A helical tryptophan, contacted by framework and loop residues of the binder alike, stood out in the site on the target, a CMP/dCMP-type deaminase domain-containing protein from Bacillota. The binder was a 126-residue nanobody (VHH). All structures and effects on binding came from computational prediction, and none was measured.

Target sequence: MKYGGRAVWNKLDKPWQEAFKLAWEAYKRGTIPIGCVITSKDGNIVSRGKNQIFDEISDNSIAGTNMAHAEINAMLGLRENNHPDIRSYILYTTTEPCPMCFGTMVMMNIRNIQYGAQDRFAGAVSLNDKLDYIKNKKIVAKKEKMR

Starting nanobody sequence: QVQLVESGGGLVQAGDSLRLSCAASGRIENEIFSGWFRQALGKEREFVAVIFVVGGPTYYTDSVKGRFTISRDNAKNTVYLQMNSLKPEDTAVYYCARTALGYDSDTGQRIPYVYWGQGTQVTVSS

A model of the two together, with the target as the first chain:
């Protein structure tokens, strides 16, 4: 049976496709190829971020600072007063979040995290099991399957 | 250290197909994407195609879209470039580039490291 010309590689959910597009855009700008997307429970994208550590510094942006991780930029697009359902949102990031980014997710009340590549150097999802404060948040962090 | 071995280059005629392979000698820690670049005589190295390790999204330079397909076989730790409808302007040395996130101890940030192959010649005669 033919698939009618559809490519098998289109299996990725839309949030993942957007997150990898952002990672590629970061790479093309000469910064670290990491992208992040935050969705509502229904799958609607509510914020996006890409790494900007090596981008030019600009007003009203963390670009060019060591804090300019994709996840931080995506979370900066959220405001608690505008997102009462944030605990049901899903954060998608192309690489395992570092300690800064994971800690920010904890403080922002994000409960659902999906990440792509494991990061043996700076990845910090294991913190989810280390401190009572973090454990009490009951964060679900899942690694996306490699194909 | 991990080494990349490209293969599959050669001399072909316009309209022909070739398949390039890029095998890695061992596991690349924190690999994020793999790709192909090319360098024609007297020109700068240019991007051709990339595939992300997780999920497999692909991106191509405009001149090869629809003709070239990048793919990855994780079990063989190998990246492929299928080149169809080859043109004389595709003549170049093709380099495999496998990109991982490393660690910069001075800044504490992840930084990309690129592993390069030595290149394989593709020559397309008219």
């Amino acid at each position: 049976m033919k698939y009618g010309g559809r490519a098998v590689w289109n299996k990725l959910d839309k949030p993942w496709q957007e997150a990898f597009k952002l990672a590629w855009e970061a790479y093309k700008r000469g910064t670290i190829p990491i992208g992040c997307v935050i969705t509502s429970k229904d799958g609607n994208i509510v914020s996006r971020g890409k790494n900007q550590i090596f981008d030019e510094i600009s007003d009203n942006s963390i670009a060019g600072t060591n804090m300019a991780h994709a996840e931080i930029n995506a979370m900066l697009g959220l405001r608690e007063n505008n997102h009462p359902d944030i605990r049901s949102y899903i954060l998608y990031t192309t690489t395992e979040p570092c300690p800064m980014c994971f800690g920010t997710m904890v403080m922002m009340n994000i409960r659902n995290i999906q990440y792509g590549a494991q990061d043996r150097f700076a990845g910090a999802v294991s913190l989810n099991d280390k401190l009572d404060y973090i454990k009490n948040k009951k964060i679900v962090a899942k690694k996306e399957k490699m194909r | 250290q991990v080494q990349l071995v490209e293969s599959g280059g050669g001399l072909v005629q316009a309209g022909d197909s070739l398949r390039l392979s890029c095998a890695a000698s061992g596991r690349i820690e924190n690999e994020i994407f793999s790709g192909w670049f090319r360098q024609a005589l007297g020109k700068e190295r240019e991007f051709v195609a990339v595939i992300f390790v997780v999920g497999g999204p692909t991106y191509y330079t405009d001149s090869v879209k629809g003709r070239f397909t990048i793919s990855r076989d994780n079990a063989k730790n190998t990246v492929y470039l299928q080149m169809n409808s080859l043109k004389p302007e595709d003549t170049a040395v093709y380099y495999c580039a496998r990109t991982a996130l490393g660690y910069d101890s001075d800044t504490g940030q992840r930084i990309p490291y690129v592993y390069w192959g030595q290149g394989t010649q593709v020559t397309v005669s008219s």

Residues were numbered sequentially along each chain, without an antibody numbering scheme. The tryptophan, Trp24, formed an aromatic surface with target Phe20 and Tyr27. The site continued across a nonpolar loop segment, Ile32 to Ile34, and took in the more polar His69, Glu96, Asp119 and Arg120. Each mutant was built on and compared with the best design up to that point, termed the parent sequence.

## Mutant 1

The predicted effect of I32G+F52L+L101R on binding was a large reduction, and no reliable complex could be modelled. In the parent sequence, binder Ile32 had rested on target Pro33, binder Phe52 on target Phe20, Ala23 and Trp24, and binder Leu101 on target Pro33, Ile34 and Thr95. Removing nonpolar bulk while introducing a charge probably disrupted this hydrophobic interface, although the individual effects could not be separated.

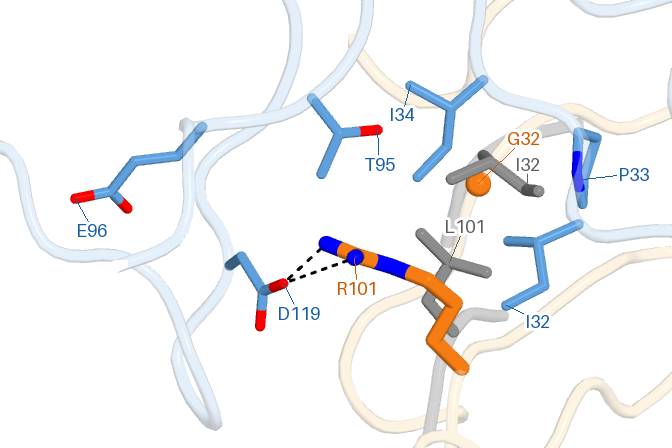
L101R and I32G near target Pro33, Ile34 and Thr95, with old side chains in gray, new ones in orange and target residues in blue. Here and below, any dashes link polar atoms that lie close in one sampled model; the description keeps to bonds found in a majority of the models.

## Mutant 2

The complex with the L101G+R110Y mutant was predicted to be far weaker than with the parent sequence and had no dependable geometry. In CDR3, Arg110 had formed a salt bridge with target Asp119 and a hydrogen bond to the backbone of target Glu96. Tyrosine could not supply that charge, nor glycine the nonpolar bulk of Leu101, so either loss may have been responsible.

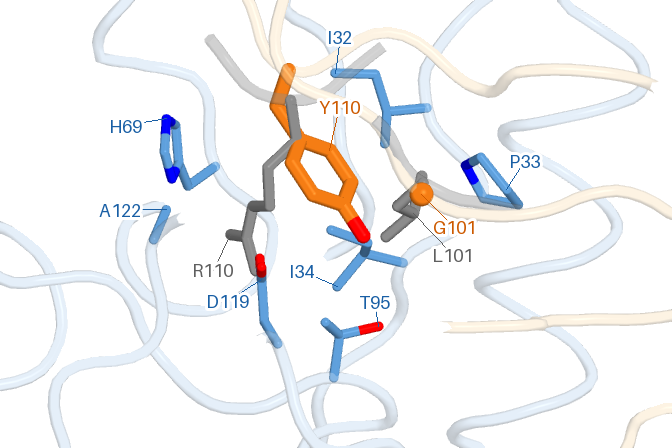
R110Y and L101G with target Ile34, His69, Thr95 and Asp119.

## Mutant 3

I32T had essentially no effect on predicted binding and was not retained. Threonine kept this CDR1 position against target Pro33, although binder Val54 lost target Glu144 and binder Leu101 lost target Thr95. A smaller branched side chain apparently sufficed to cover the proline.

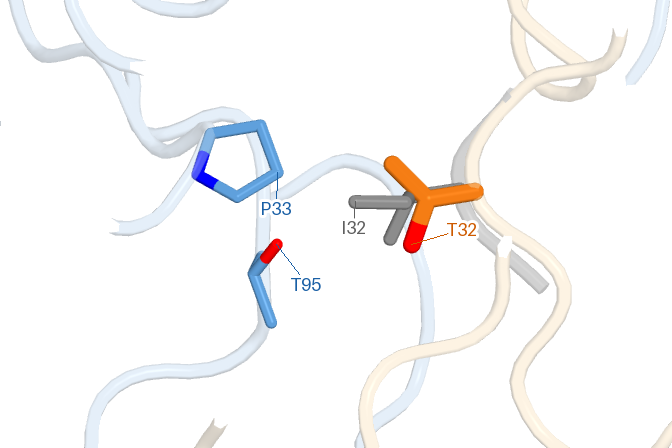
I32T with target Pro33 and Thr95.

## Mutant 4

L101D+Y103N rendered the modelled binder much less sticky toward the target, and no credible binding mode emerged. Binder Tyr103 had lain against target Phe121, and Leu101 against the nonpolar loop. Small polar side chains were presumably poor substitutes on both surfaces, with the aspartate also risking repulsion from nearby target Glu96 and Asp119.

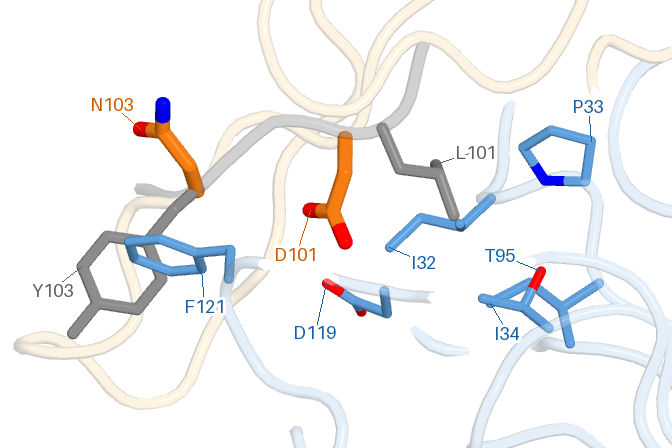
L101D and Y103N with target Pro33, Ile34, Asp119 and Phe121.

## Mutant 5

Judged against the parent sequence, the expected effect of F52L+V54D on binding was a reduction. In CDR2, Leu52 kept target Phe20 but exchanged Ala23 and Trp24 for Gly116. Binder Asp54 formed a salt bridge with target Lys143 in place of the valine's contacts, which had included Phe20, Ala117 and Met146. The nanobody shifted, and its Phe33 and Val50 left target Trp24. The new contacts apparently did not repay the lost packing.

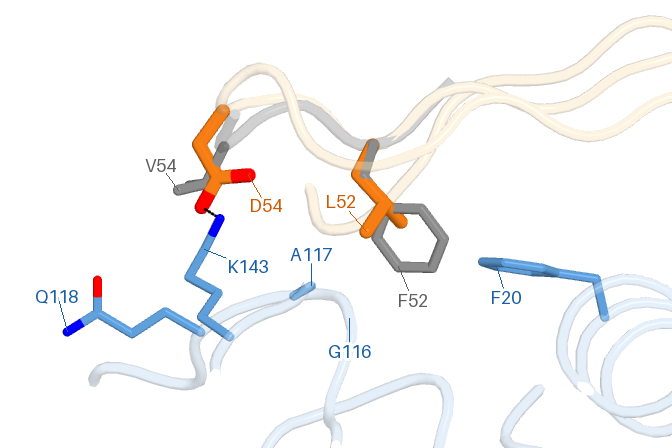
V54D and F52L with target Phe20, Gly116, Ala117 and Lys143, the old binder laid onto the new pose.

## Mutant 6

The E29L+F52Y+L101P mutant was computed to bind less tightly than the parent sequence. Binder Leu29 gave up the glutamate's salt bridge with target Arg120, and neither it nor Pro101 held a stable contact. Binder Tyr52 retained only target Phe20. Elsewhere, binder Asn30 lost its hydrogen bond to target Asp119 and binder Ile32 left target Pro33, so the damage was too widespread to assign to one mutation.

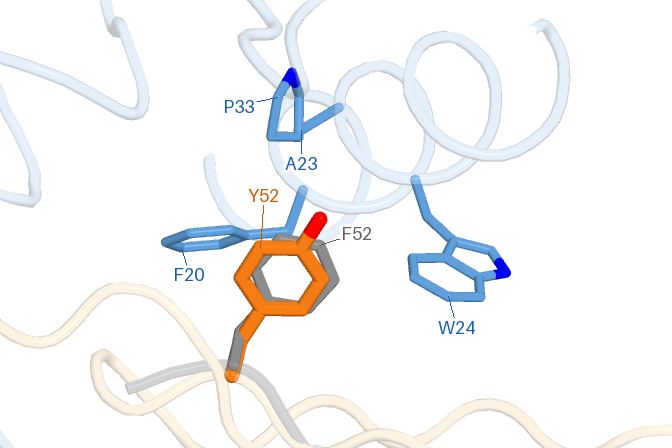
F52Y with target Phe20, Ala23, Trp24 and Pro33.

## Mutant 7

F52M weakened predicted binding. Methionine reached target Trp9 and Phe20 but not Ala23 or Trp24. The nanobody moved, separating its framework Phe47 from target Trp24 and its Asn30 from target Asp119 and Phe121. As with leucine and tyrosine, the footprint on the helix shrank, suggesting that the flat, unsubstituted ring of phenylalanine fitted there particularly well.

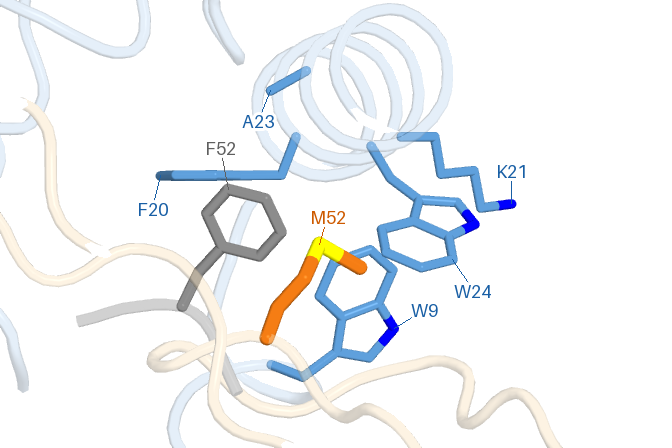
F52M with target Trp9, Phe20, Ala23 and Trp24.

## Mutant 8

F33Y left the binder less sticky toward the target in the prediction. Phe33 in CDR1 had bridged target Trp24, Tyr27 and Pro33, whereas the tyrosine met only Phe20. The added hydroxyl was probably hard to accommodate in this nonpolar setting and displaced the ring.

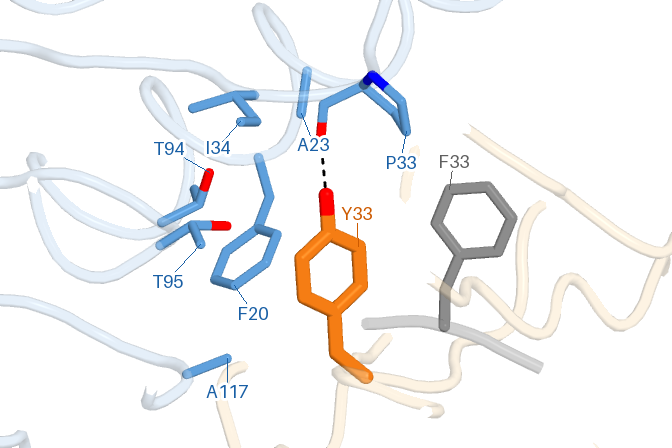
F33Y with target Phe20, Ala23, Pro33 and Ile34.

## Mutant 9

The computed effect of E29Y on binding was neutral, and the parent sequence was kept. The CDR1 salt bridge with target Arg120 gave way to a tyrosine lying against the same arginine. The charge pair therefore seemed replaceable, perhaps because an aromatic ring can also associate favorably with arginine.

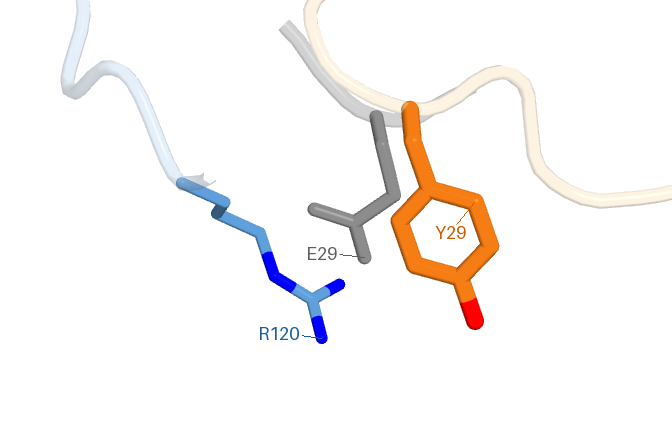
E29Y with target Arg120.

## Mutant 10

The Q109G mutant was predicted to bind more tightly and became the parent sequence. Gln109 in CDR3 had contacted target Ile53 and formed hydrogen bonds to His69 and the Asn66 backbone, whereas glycine only grazed Asn66. Meanwhile, binder Phe52 gained target Pro33 and binder Leu101 gained target Ile32, although contacts with target Glu144 and Ala122 lapsed. Removing the side chain may have let the nanobody settle more closely onto the nonpolar loop.

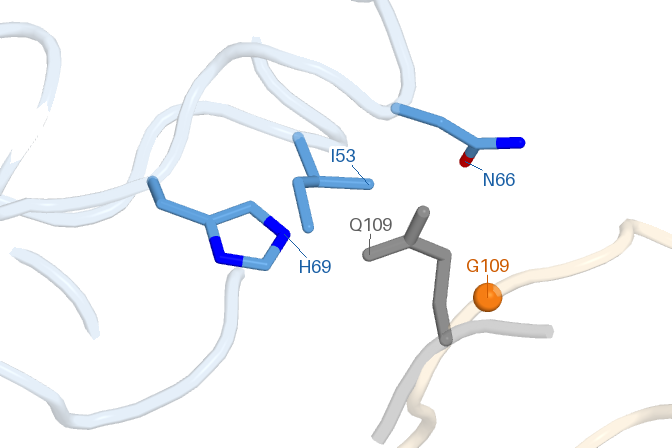
Q109G with target Ile53, Asn66 and His69.

## Mutant 11

N30R+L101T severely weakened predicted binding, leaving no trustworthy model of the complex. Asn30 in CDR1 had formed hydrogen bonds to target Asp119 and the Arg120 backbone, and Leu101 had covered target Ile32, Ile34 and Thr95. Arginine may have been too long for the first role, or threonine too short and polar for the second.

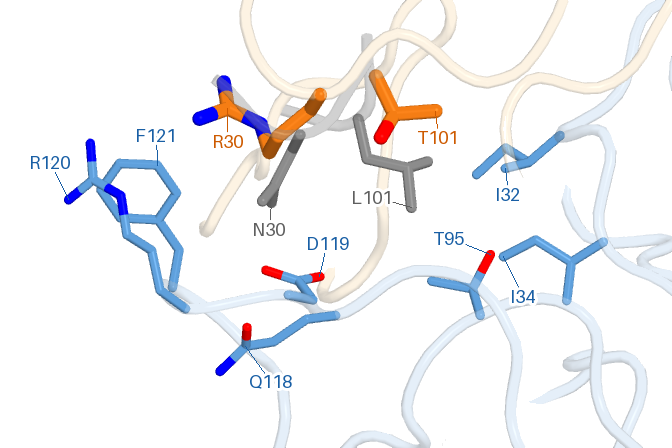
N30R and L101T with target Ile32, Ile34, Asp119 and Arg120.

## Mutant 12

V54I made the modelled binder less sticky toward the target. Isoleucine kept the valine's contacts with target Gly116, Ala117 and Met146 and added Phe20. Binder Arg110 regained target Ala122, but binder Phe52 lost target Pro33. That loss may have mattered, though the contacts did not clearly explain the decline.

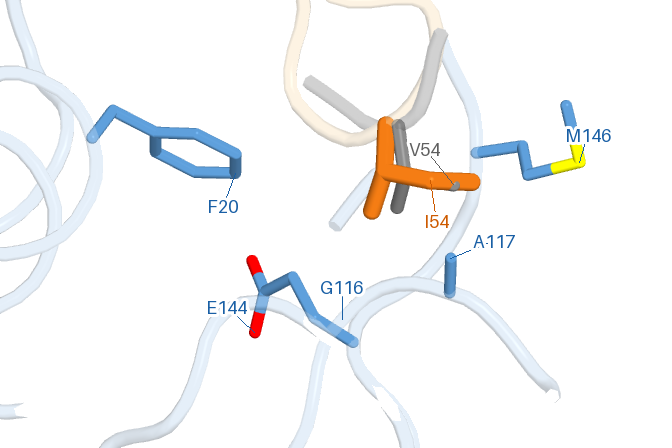
V54I with target Phe20, Gly116, Ala117 and Met146.

## Mutant 13

The predicted effect of V54I+P112R+Y113I on binding was an improvement, and all three mutations were carried forward. In CDR3, Pro112 had touched target Ile32, whereas Arg112 lay along target Tyr27 and Gly30 and formed a hydrogen bond to the Thr31 backbone. Binder Ile54 contacted target Phe20, Gly116 and Ala117, and position 113 made no lasting contact before or after. Binder Tyr103 also gained a hydrogen bond to target Asp119. Because V54I alone had been unfavorable, the gain probably involved the CDR3 mutations, with Arg112 a plausible but unproven contributor.

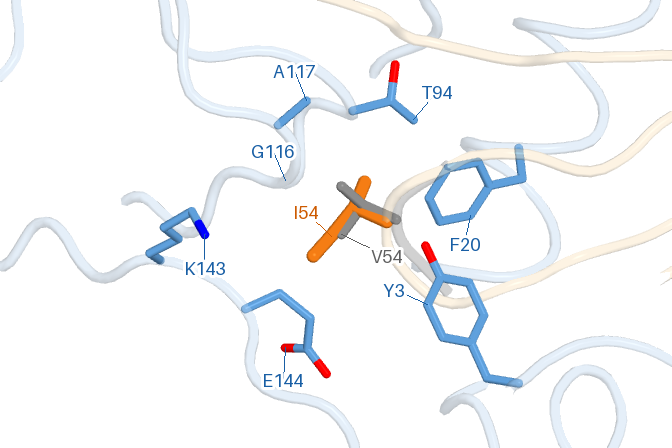
V54I with target Phe20, Gly116, Ala117 and Glu144.

## Mutant 14

The complex with the V53T+V114Q mutant was expected to be tighter, and this became the parent sequence. Binder Val53 had only brushed target Tyr3, and the threonine made no persistent contact. In CDR3, Gln114 formed a hydrogen bond to target Tyr27, which the valine had not engaged, and binder Thr99 gained target Pro33. A polar partner for the tyrosine offered a likely explanation, but neither mutation was tested alone.

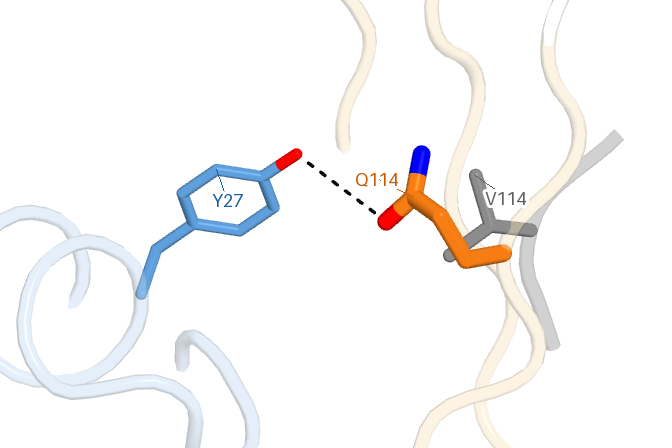
V114Q with target Tyr27.

## Mutant 15

G109S reduced predicted binding. Serine added a hydrogen bond to target Asn66, but the adjacent binder Arg110 lost its bond to the backbone of target Glu96. Like the original glutamine, serine made more contact than glycine yet fared worse, suggesting that this part of CDR3 benefited from room or flexibility.

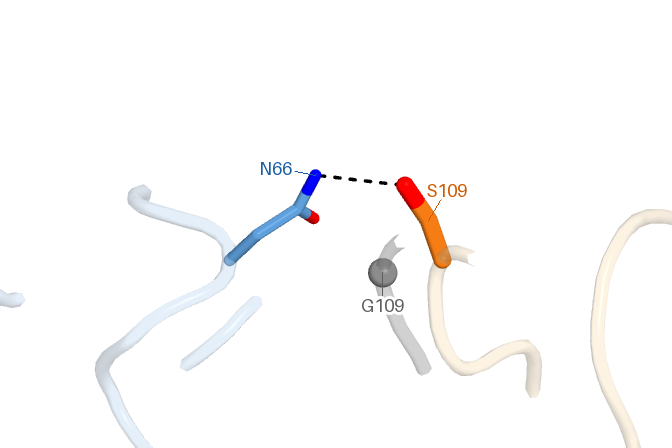
G109S with target Asn66.

## Mutant 16

G56A+R110K+I111V rendered the binder less sticky toward the target in the model. In the parent sequence, binder Arg110 had linked target His69, the Glu96 backbone and Asp119. Lysine lay against target Ile32, Ile53 and His69 without those polar bonds, while binder positions 56 and 111 touched the target only lightly before and after. The lysine was the likeliest cause, since its single amino group could not span several partners as the guanidinium had.

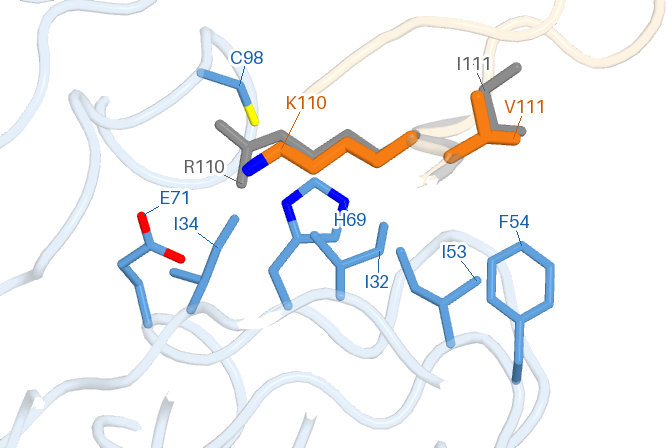
R110K and I111V with target Ile32, Ile53, Phe54 and His69.

## Mutant 17

Relative to the parent sequence, the modelled effect of R110V on binding was a reduction. Valine contacted target Ile32 and Ile53 but offered nothing to His69, Glu96 or Asp119, and binder Leu101 lost target Ile32. This single mutation supported the inference that nonpolar contact could not replace the arginine's polar network.

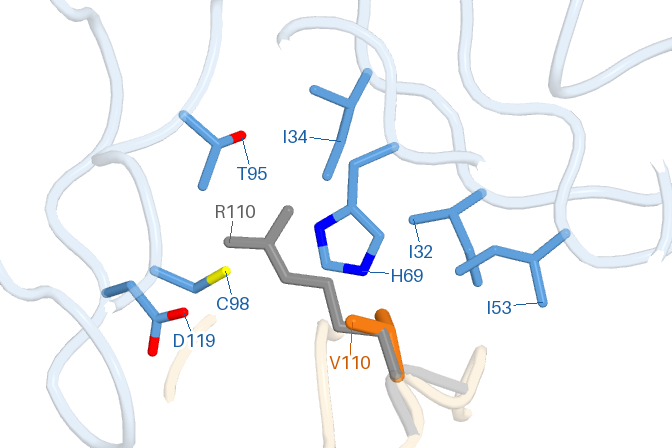
R110V with target Ile32, Ile53, His69 and Asp119.

## Mutant 18

The N30H+F52M+G109F mutant was predicted to bind far less tightly than the parent sequence. Binder His30 preserved the asparagine's hydrogen bonds and added target Phe121. Binder Met52 kept target Phe20 but lost Ala23 and Pro33, while binder Phe109 pressed against target Asn66 and Arg110 again lost the Glu96 backbone. The earlier single mutations pointed to positions 52 and 109 as the probable causes.

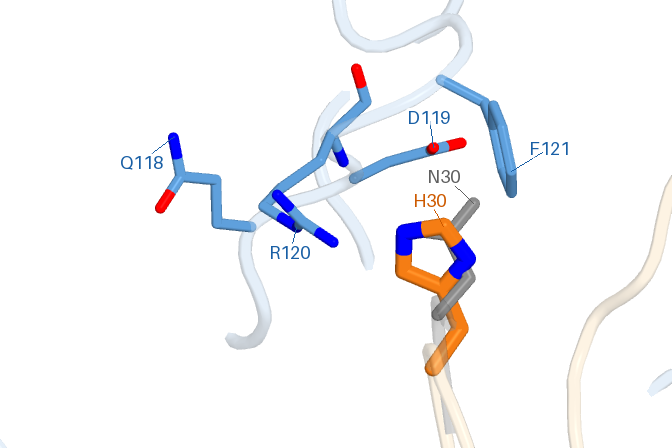
N30H with target Asp119, Arg120 and Phe121.

## Final design and requirements of the site

The best design was mutant 14, which carried V53T+V54I+Q109G+P112R+Y113I+V114Q. It had a confidently modelled interface and was predicted to bind far better than the starting nanobody.

Final sequence: QVQLVESGGGLVQAGDSLRLSCAASGRIENEIFSGWFRQALGKEREFVAVIFTIGGPTYYTDSVKGRFTISRDNAKNTVYLQMNSLKPEDTAVYYCARTALGYDSDTGGRIRIQYWGQGTQVTVSS

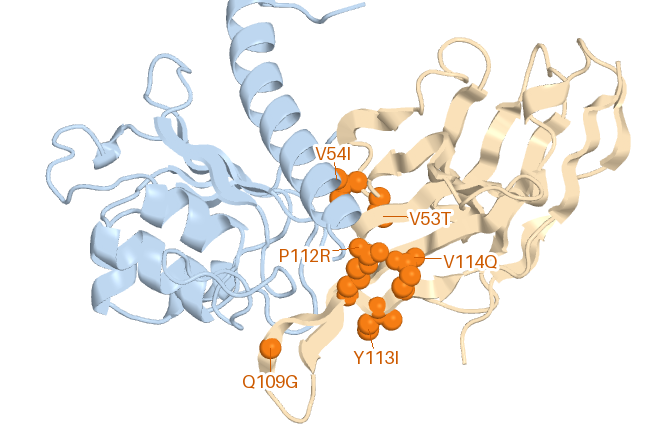
The final complex, with the target in pale blue, the binder in pale orange and side chains that differ from the start as orange spheres.

The predictions favored phenylalanine at binder positions 33 and 52, covering target Phe20, Ala23, Trp24, Tyr27 and Pro33, where even tyrosine or methionine substitutions fared worse. They also favored Leu101 against the target's nonpolar loop, although it was only ever replaced alongside other mutations. Arginine was preferred at binder position 110, joining target His69, Glu96 and Asp119, with glycine beside it at 109.

Around this core, the favored design placed hydrogen-bonding side chains at binder positions 30 and 103 for target Asp119 and at 112 and 114 for target Tyr27 and Thr31, with a branched nonpolar residue at 54. Binder positions 29 and 32 tolerated tyrosine and threonine, respectively. The changes to avoid, according to the predictions, were altering either phenylalanine, shortening or charging Leu101, replacing Arg110 even with lysine, and adding a side chain at 109, even one that formed a new hydrogen bond.